# Side chains at a minibinder's interface with YbeY

Let's begin with an aspartate. It sits on a strand of our target, the rRNA maturation RNase YbeY from the Microgenomates group, and places a charge in largely hydrophobic company. Across it lie the strands of an 83-residue minibinder.

Here is the target: MENKVLIKYPKSWGLDEKIVRKFSLELLKKFGFGKNTELSVVFVGRKKAKELNIKYRQKDYIPQVLGFPMSKETDVDGFRHLGDIVICSAKLKYESKYQNKSIDKVLFEWLEHGLENLMKG

And here is the starting binder: SNSITAKLKDGTILRIIDEDDKQYEVIPSNDNYTPVFAVIYRKGDKYFIRVSVLDNKTLKYKLIYIPLNEDDLKALGFDPADQ

Predicted starting complex, target first:
């Protein structure tokens, strides 16, 4: 079975989910997941991102990326669900402008960081 | 309608809303959980909404599976025939 990437984002952002899916699939292969693996990528606003950071990491600031690893390995459907990568969309846009980098480059780096965090769990 | 409700064992009611073409929002009735993601999950011929949450009492990430009947699937914009 091919890898599966599930994406949630606010439509008002105008995000091209095809690039998020492409990068996520490339990173899954880079991390040794060639098939049968599911990843979720969730874009949220500042308020939700901060709430999650406070509750999950006990840190009172707006994070760039959070990783929520699954506590179980493989689901009964044969897929390994690695967990949820949560990205603060406003922080992504800010970082692109601040560093004078394309949003695609920042996105790839943050997806890679998120995936590293899922592997530690 | 575009939403369903489900009651958890601890009495929390989750309202699950199809906000934009199967992009689901989850609104809990209390502060016991912070939702992260929701997706329709299939096991054999049965369907569930799989909700990932942070449990605010234990500060642990966990999954909640809620079974969906045909009316629930319709309300959530999901047609099993579309695969």
């Amino acid at each position: 079975m091919e890898n599966k990437v599930l994406i949630k984002y606010p439509k008002s952002w105008g995000l091209d989910e095809k690039i998020v899916r492409k990068f996520s699939l490339e990173l899954l292969k880079k991390f040794g997941f060639g098939k049968n693996t599911e990843l979720s990528v969730v874009f949220v606003g500042r308020k939700k991102a901060k709430e999650l950071n406070i509750k999950y990491r006990q840190k009172d600031y707006i994070p760039q990326v959070l990783g929520f690893p699954m506590s179980k390995e493989t689901d009964v459907d044969g897929f390994r669900h690695l967990g949820d990568i949560v990205i603060c969309s406003a922080k992504l846009k800010y970082e692109s402008k601040y560093q004078n980098k394309s949003i695609d480059k920042v996105l790839f780096e943050w997806l890679e960081h998120g995936l590293e965090n899922l592997m530690k769990g | 309608s575009n939403s369903i409700t489900a009651k958890l064992k601890d009495g929390t009611i989750l309202r699950i809303i199809d906000e934009d073409d199967k992009q689901y929002e989850v609104i809990p009735s209390n502060d016991n959980y912070t939702p992260v993601f929701a997706v329709i999950y299939r096991k054999g011929d049965k369907y569930f909404i799989r909700v990932s949450v942070l449990d605010n009492k234990t500060l642990k990430y966990k999954l909640i599976y809620i079974p969906l009947n045909e009316d629930d699937l319709k309300a959530l914009g999901f047609d099993p025939a579309d695969q």

Every structure is a prediction, and every change in binding is a computer model's assessment rather than a measurement. Each step makes one replacement in the template, meaning the best binder so far, and is compared with it.

1. We start with Gln23→Leu, on the binder's third strand, and the model finds the variant less likely to bind. Glutamine lies against target Lys8 and hydrogen-bonds to the backbone of target Tyr9. Leucine cannot make that bond and finds no lasting partner, which probably explains the setback.

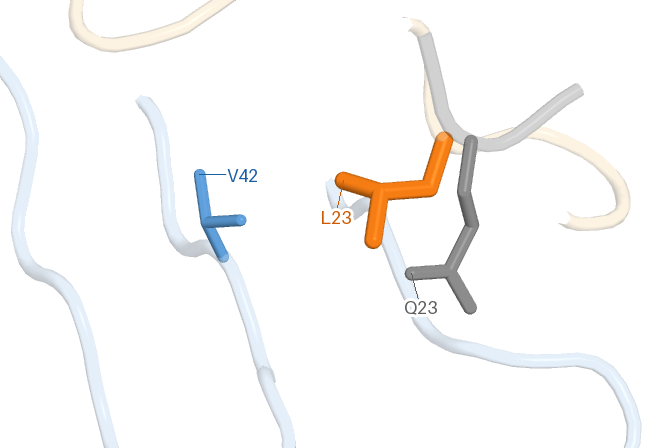
Gln23→Leu near target Val42, with the old binder overlaid on the new pose, the old side chain gray, the new one orange and the target residue blue. Here and below, any dashes link polar atoms that lie close in one sampled model; the text goes by what most predictions agree on, which may be fewer bonds.

2. At the same position, Gln23→His leaves the predicted chance of binding about the same. Histidine also gives up the backbone hydrogen bond, but it rests against target Lys8 and Tyr9. So staying in touch with this stretch seems to matter more than that particular bond. The template keeps glutamine.

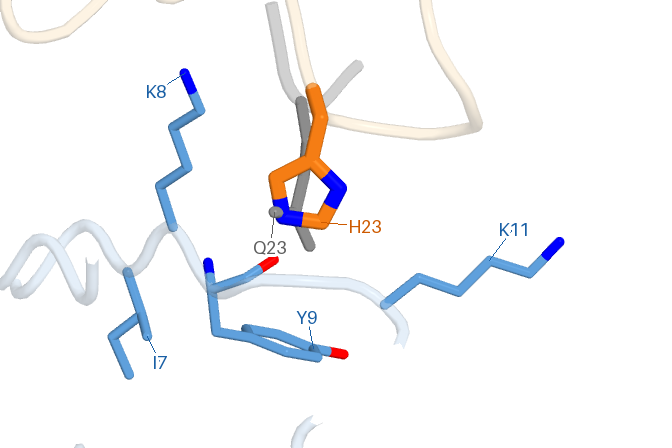
Gln23→His with target Ile7, Lys8, Tyr9 and Lys11.

3. Next door, Tyr24→Phe makes the design more likely to bind, by the model. We have removed just a hydroxyl, and either ring only grazes target Lys8. Elsewhere, binder Gln23 gains a hydrogen bond to the backbone of target Ile7, while binder Tyr61 leaves target Met70. The contacts offer no clear explanation, but Phe24 enters the template.

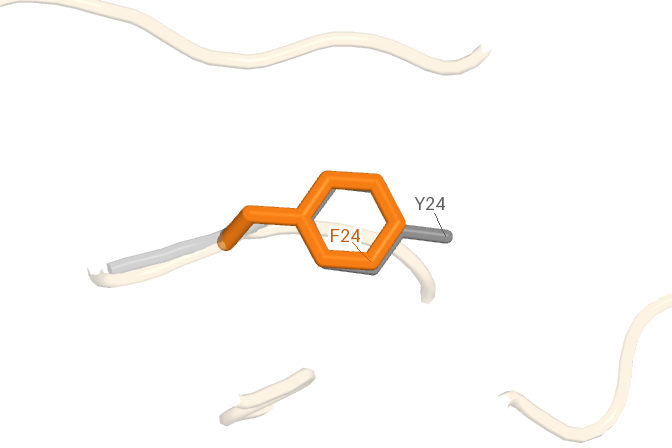
Tyr24→Phe, with no target residue near enough to be drawn.

4. On the fourth strand, Val36→Ile raises the modelled likelihood of binding. In the template, valine touches target Leu52. Isoleucine, one carbon larger, also reaches target Phe68 and Asp84, our opening aspartate, and binder Tyr61 returns to target Met70. The added bulk plausibly fills spare room while keeping the branched shape that suits a strand. We carry Ile36 forward.

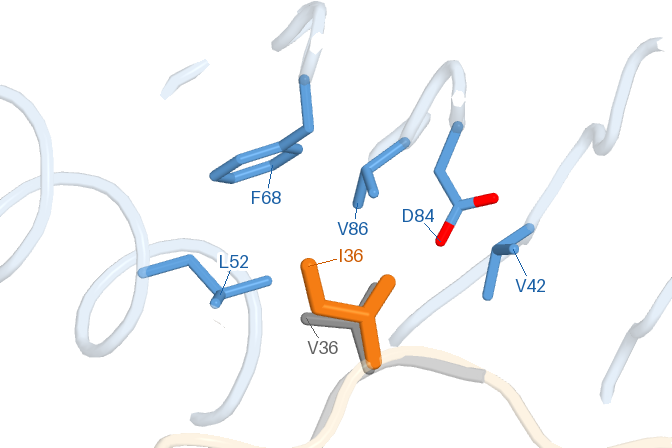
Val36→Ile among target Val42, Leu52, Phe68, Asp84 and Val86.

5. Now take Phe37→Tyr, which the model rates far less likely to bind. Phenylalanine covers target Leu6, Lys8, Ser40 and Val42. Tyrosine keeps these neighbours, reaches Asp84 and even hydrogen-bonds to Ser40. However, binder Ile36 loses target Asp84, and binder Asp20 and Thr34 lose polar links to target Lys11 and Lys55. Perhaps making room for the hydroxyl disturbs the wider fit. Phe37 stays.

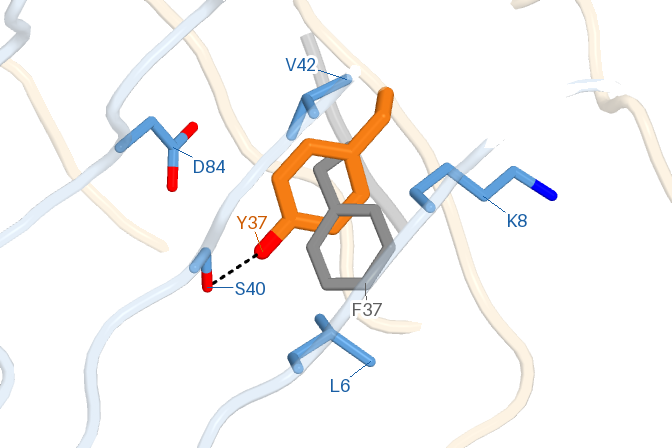
Phe37→Tyr with target Leu6, Lys8, Ser40, Val42 and Asp84.

6. With Tyr61→Trp, on the sixth strand, the computed likelihood of binding falls sharply. Tyrosine nestles among target Phe68, Met70, Gly83 and Asp84, and hydrogen-bonds to that aspartate. Tryptophan touches the same residues plus Pro69, but the bond disappears, as does the salt bridge from binder Asp20 to target Lys11. Covering a carboxylate without giving it a partner may be the main cost. We keep Tyr61.

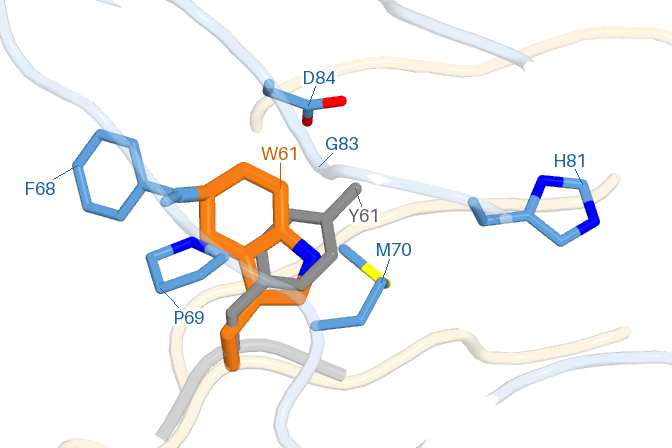
Tyr61→Trp with target Phe68, Pro69, Met70, His81, Gly83 and Asp84.

7. Over on the second strand, Asp20→Glu makes little difference to the prediction. Aspartate forms a salt bridge with target Lys11, whereas the longer glutamate simply leans against it. That bridge appears dispensable, and the template is unchanged.

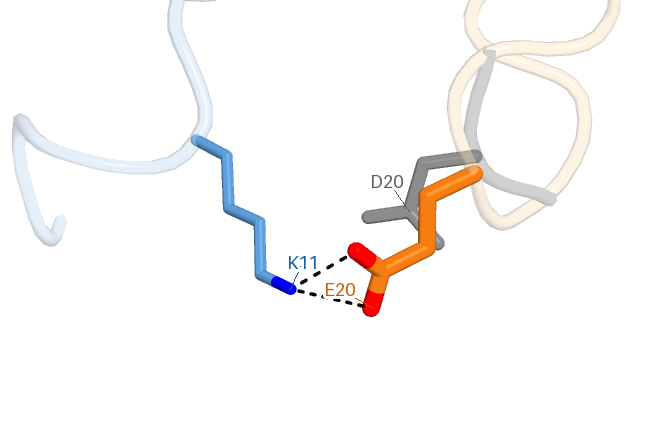
Asp20→Glu beside target Lys11.

8. Back on the fourth strand, Tyr41→Lys gives a design predicted to be more likely to bind. Tyrosine touches and hydrogen-bonds to target Asp77. Lysine makes salt bridges with target Glu38 and Asp77 and lies along Val76, while binder Gln23, Arg50 and Tyr65 pick up contacts too. Matching this acidic patch seems to outweigh the nearby positive charge of target Lys4. Lys41 joins the template.

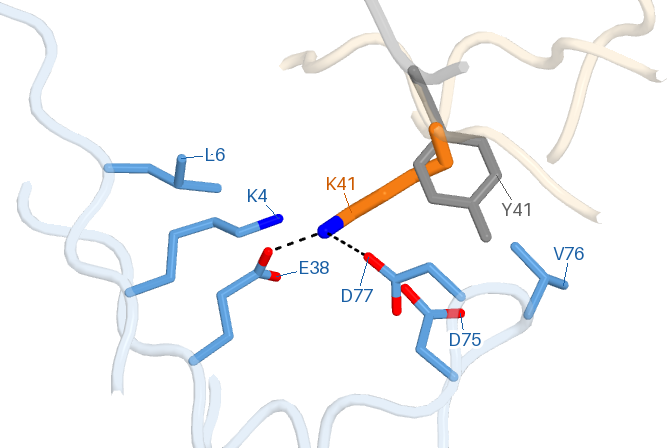
Tyr41→Lys with target Lys4, Leu6, Glu38, Asp75, Val76 and Asp77.

9. On the fifth strand, Arg50→Phe makes binding much less likely, according to the model. Arginine forms salt bridges with target Glu38 and Asp75 and hydrogen-bonds to His81. Phenylalanine merely sits against Asp75. Binder Lys41 now bridges to that aspartate, but this apparently cannot make up for removing a positive charge from the acidic patch. Arg50 remains.

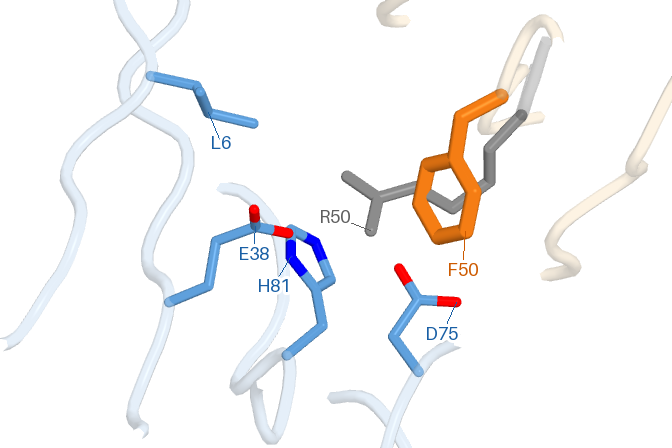
Arg50→Phe with target Leu6, Glu38, Asp75 and His81.

10. Leu59→Ser, on the sixth strand, is modelled as about equally likely to bind. Leucine rests on target Lys55, while serine hydrogen-bonds to that residue's backbone and to target Gln58. Binder Leu54 also loses some packing. It looks like an even trade of nonpolar for polar contact, and we stay with leucine.

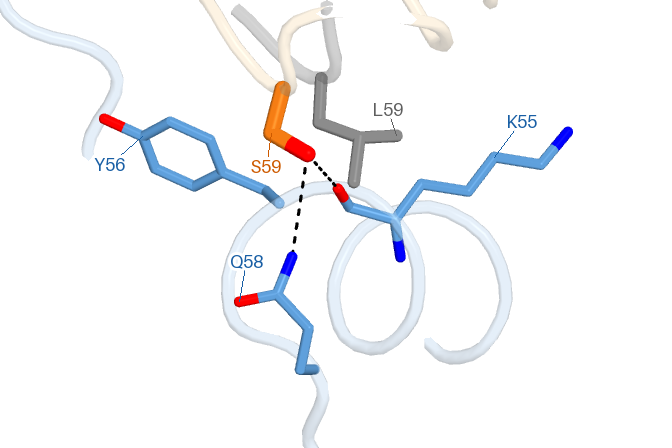
Leu59→Ser beside target Lys55, Tyr56 and Gln58.

11. This step is Val39→Leu, on the fourth strand, and the predicted chance of binding drops. Either side chain meets only target Leu6, so the extra carbon finds no new partner. Other contacts reshuffle, with binder Arg50 losing its hydrogen bond to target His81. The larger residue may be nudging its neighbours, and the template retains valine.

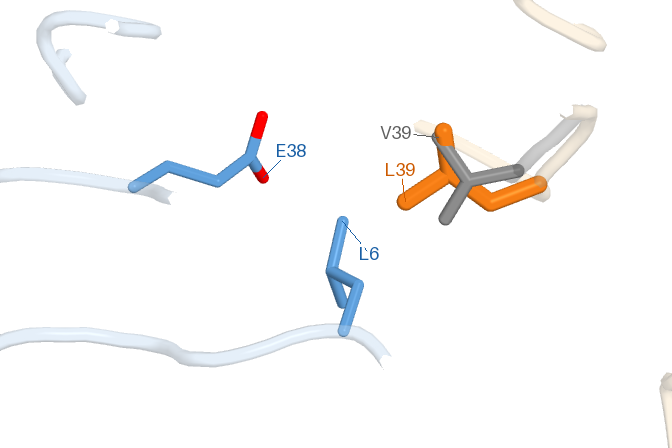
Val39→Leu with target Leu6 and Glu38.

12. Earlier in that strand, Pro35→Ile leaves the model's verdict essentially where it was. Both residues hydrogen-bond to target Lys48 through their own backbone, which probably explains why the side chain can change. A new bond from binder Thr34 to target Glu51 brings no evident benefit, so proline stays.

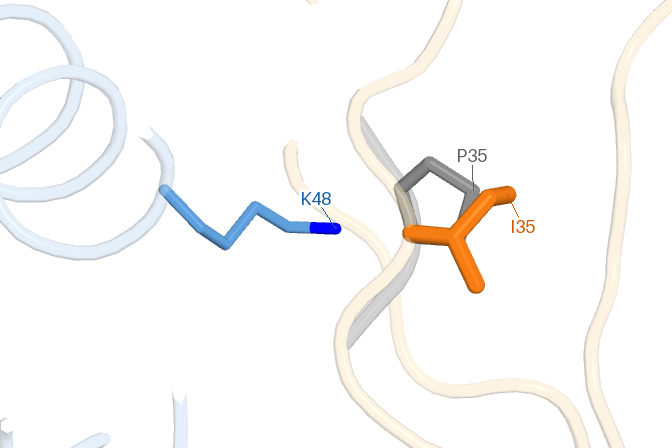
Pro35→Ile beside target Lys48.

13. We return to position 39 with Val39→Trp, which comes out less likely to bind in the model. For all its size, tryptophan contacts just target Leu6, as valine does. As with leucine, binder Arg50 loses its bond to target His81 and binder Gln23 its packing against target Tyr9. Together, these replacements suggest a place for a compact side chain. We keep Val39.

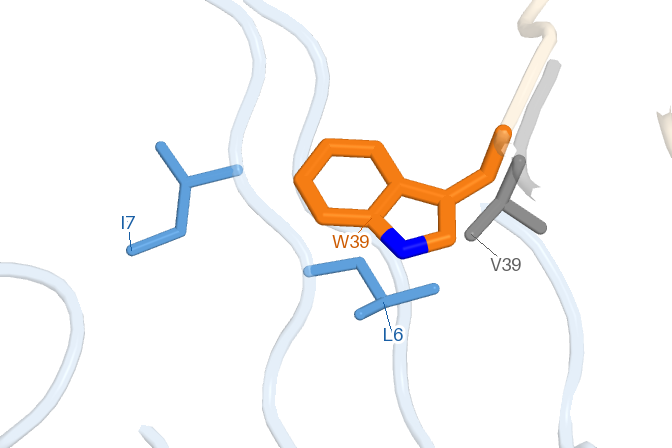
Val39→Trp with target Leu6 and Ile7.

14. Further along the fourth strand, Lys43→Tyr is predicted to be about as likely to bind as the template. The ring takes over lysine's contact with target Val76, so charge seems unnecessary here. Binder Arg50 loses its salt bridge to target Asp75 without apparent penalty. We don't adopt the replacement.

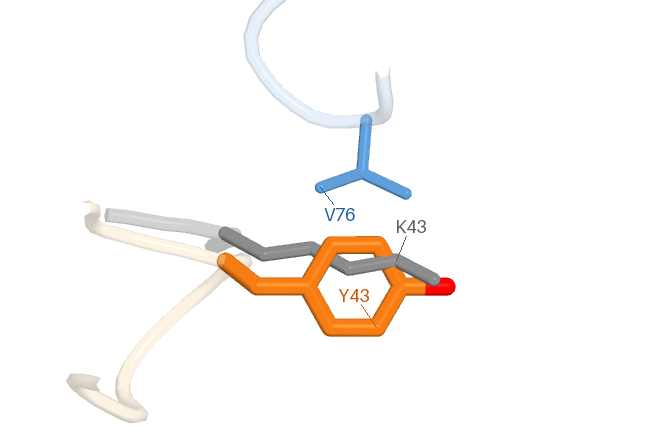
Lys43→Tyr beside target Val76.

15. With Leu54→Ile, on the fifth strand, the computed prospect of binding holds steady. Leucine spans target Leu52, Lys55, Tyr56 and Phe68, while isoleucine retains only Tyr56 and Phe68. Hydrophobic contact with those rings may be enough. The template still carries leucine.

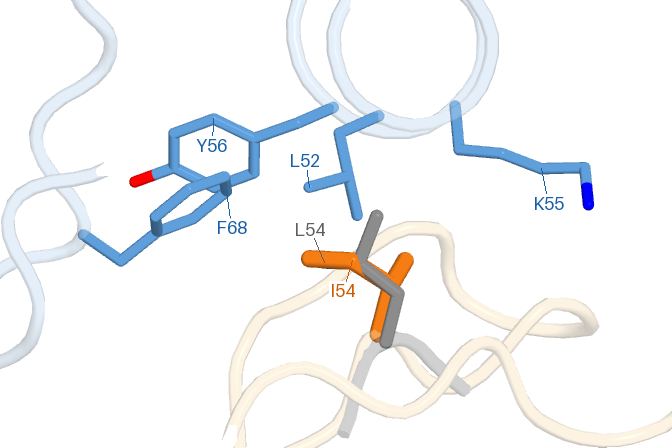
Leu54→Ile among target Leu52, Lys55, Tyr56 and Phe68.

16. Glu25→Arg reverses a charge on the third strand, and the model finds binding neither clearly more nor less likely. Glutamate forms a salt bridge with target Lys8, and arginine has no persistent contact. Perhaps that bridge is worth little because water competes for it. Glu25 is retained.

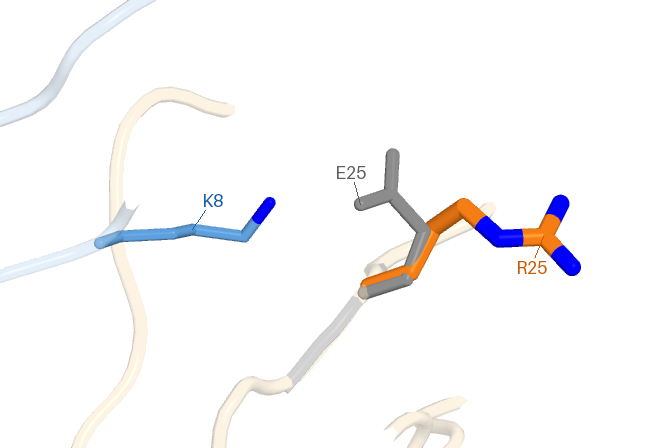
Glu25→Arg near target Lys8.

17. On the fourth strand again, Lys43→Arg has no appreciable effect on predicted binding. Arginine lies against target Val76, just as lysine and tyrosine do. Each offers some nonpolar surface, which may be all this contact asks for. The template stands.

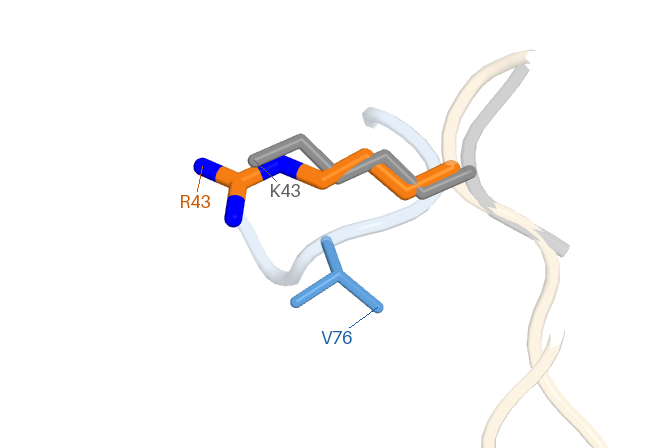
Lys43→Arg beside target Val76.

Our best design is therefore the template from step 8, combining Tyr24→Phe, Val36→Ile and Tyr41→Lys. The model rates it far more likely to bind than the start, and predicts its interface with confidence.

Here is its sequence: SNSITAKLKDGTILRIIDEDDKQFEVIPSNDNYTPIFAVIKRKGDKYFIRVSVLDNKTLKYKLIYIPLNEDDLKALGFDPADQ

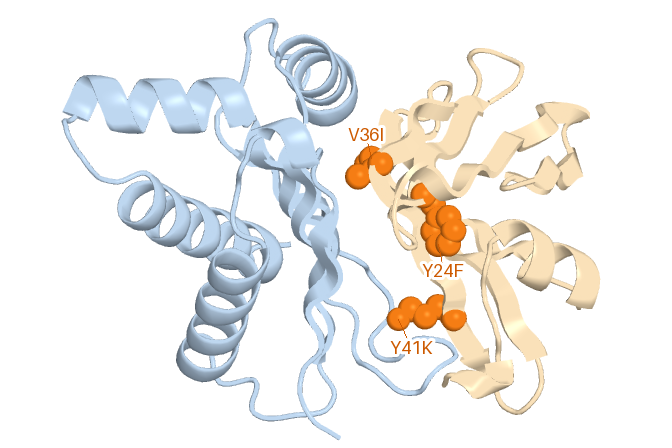
The whole final complex, with the target pale blue, the binder pale orange and the side chains that differ from the start as orange spheres.

So what does this target want? Around its Asp84, the predictions favor close packing with a polar partner for the charge: binder Ile36 reaching target Leu52 and Phe68, and binder Tyr61 hydrogen-bonding to the aspartate. Over target Leu6, they favor phenylalanine at binder position 37 and a compact valine at 39. At the acidic patch of target Glu38, Asp75 and Asp77, they favor positive charge, supplied by binder Lys41 and Arg50.

Beside target Lys8 and Tyr9, binder position 23 fares best with glutamine or histidine, and phenylalanine is preferred at 24 for reasons that remain unclear. Binder positions 20, 25, 35, 43, 54 and 59 tolerate the replacements tried. What the predictions advise against in the binder is leucine at 23, a ring hydroxyl at 37, extra bulk at 39, an uncharged ring at 50 and tryptophan at 61.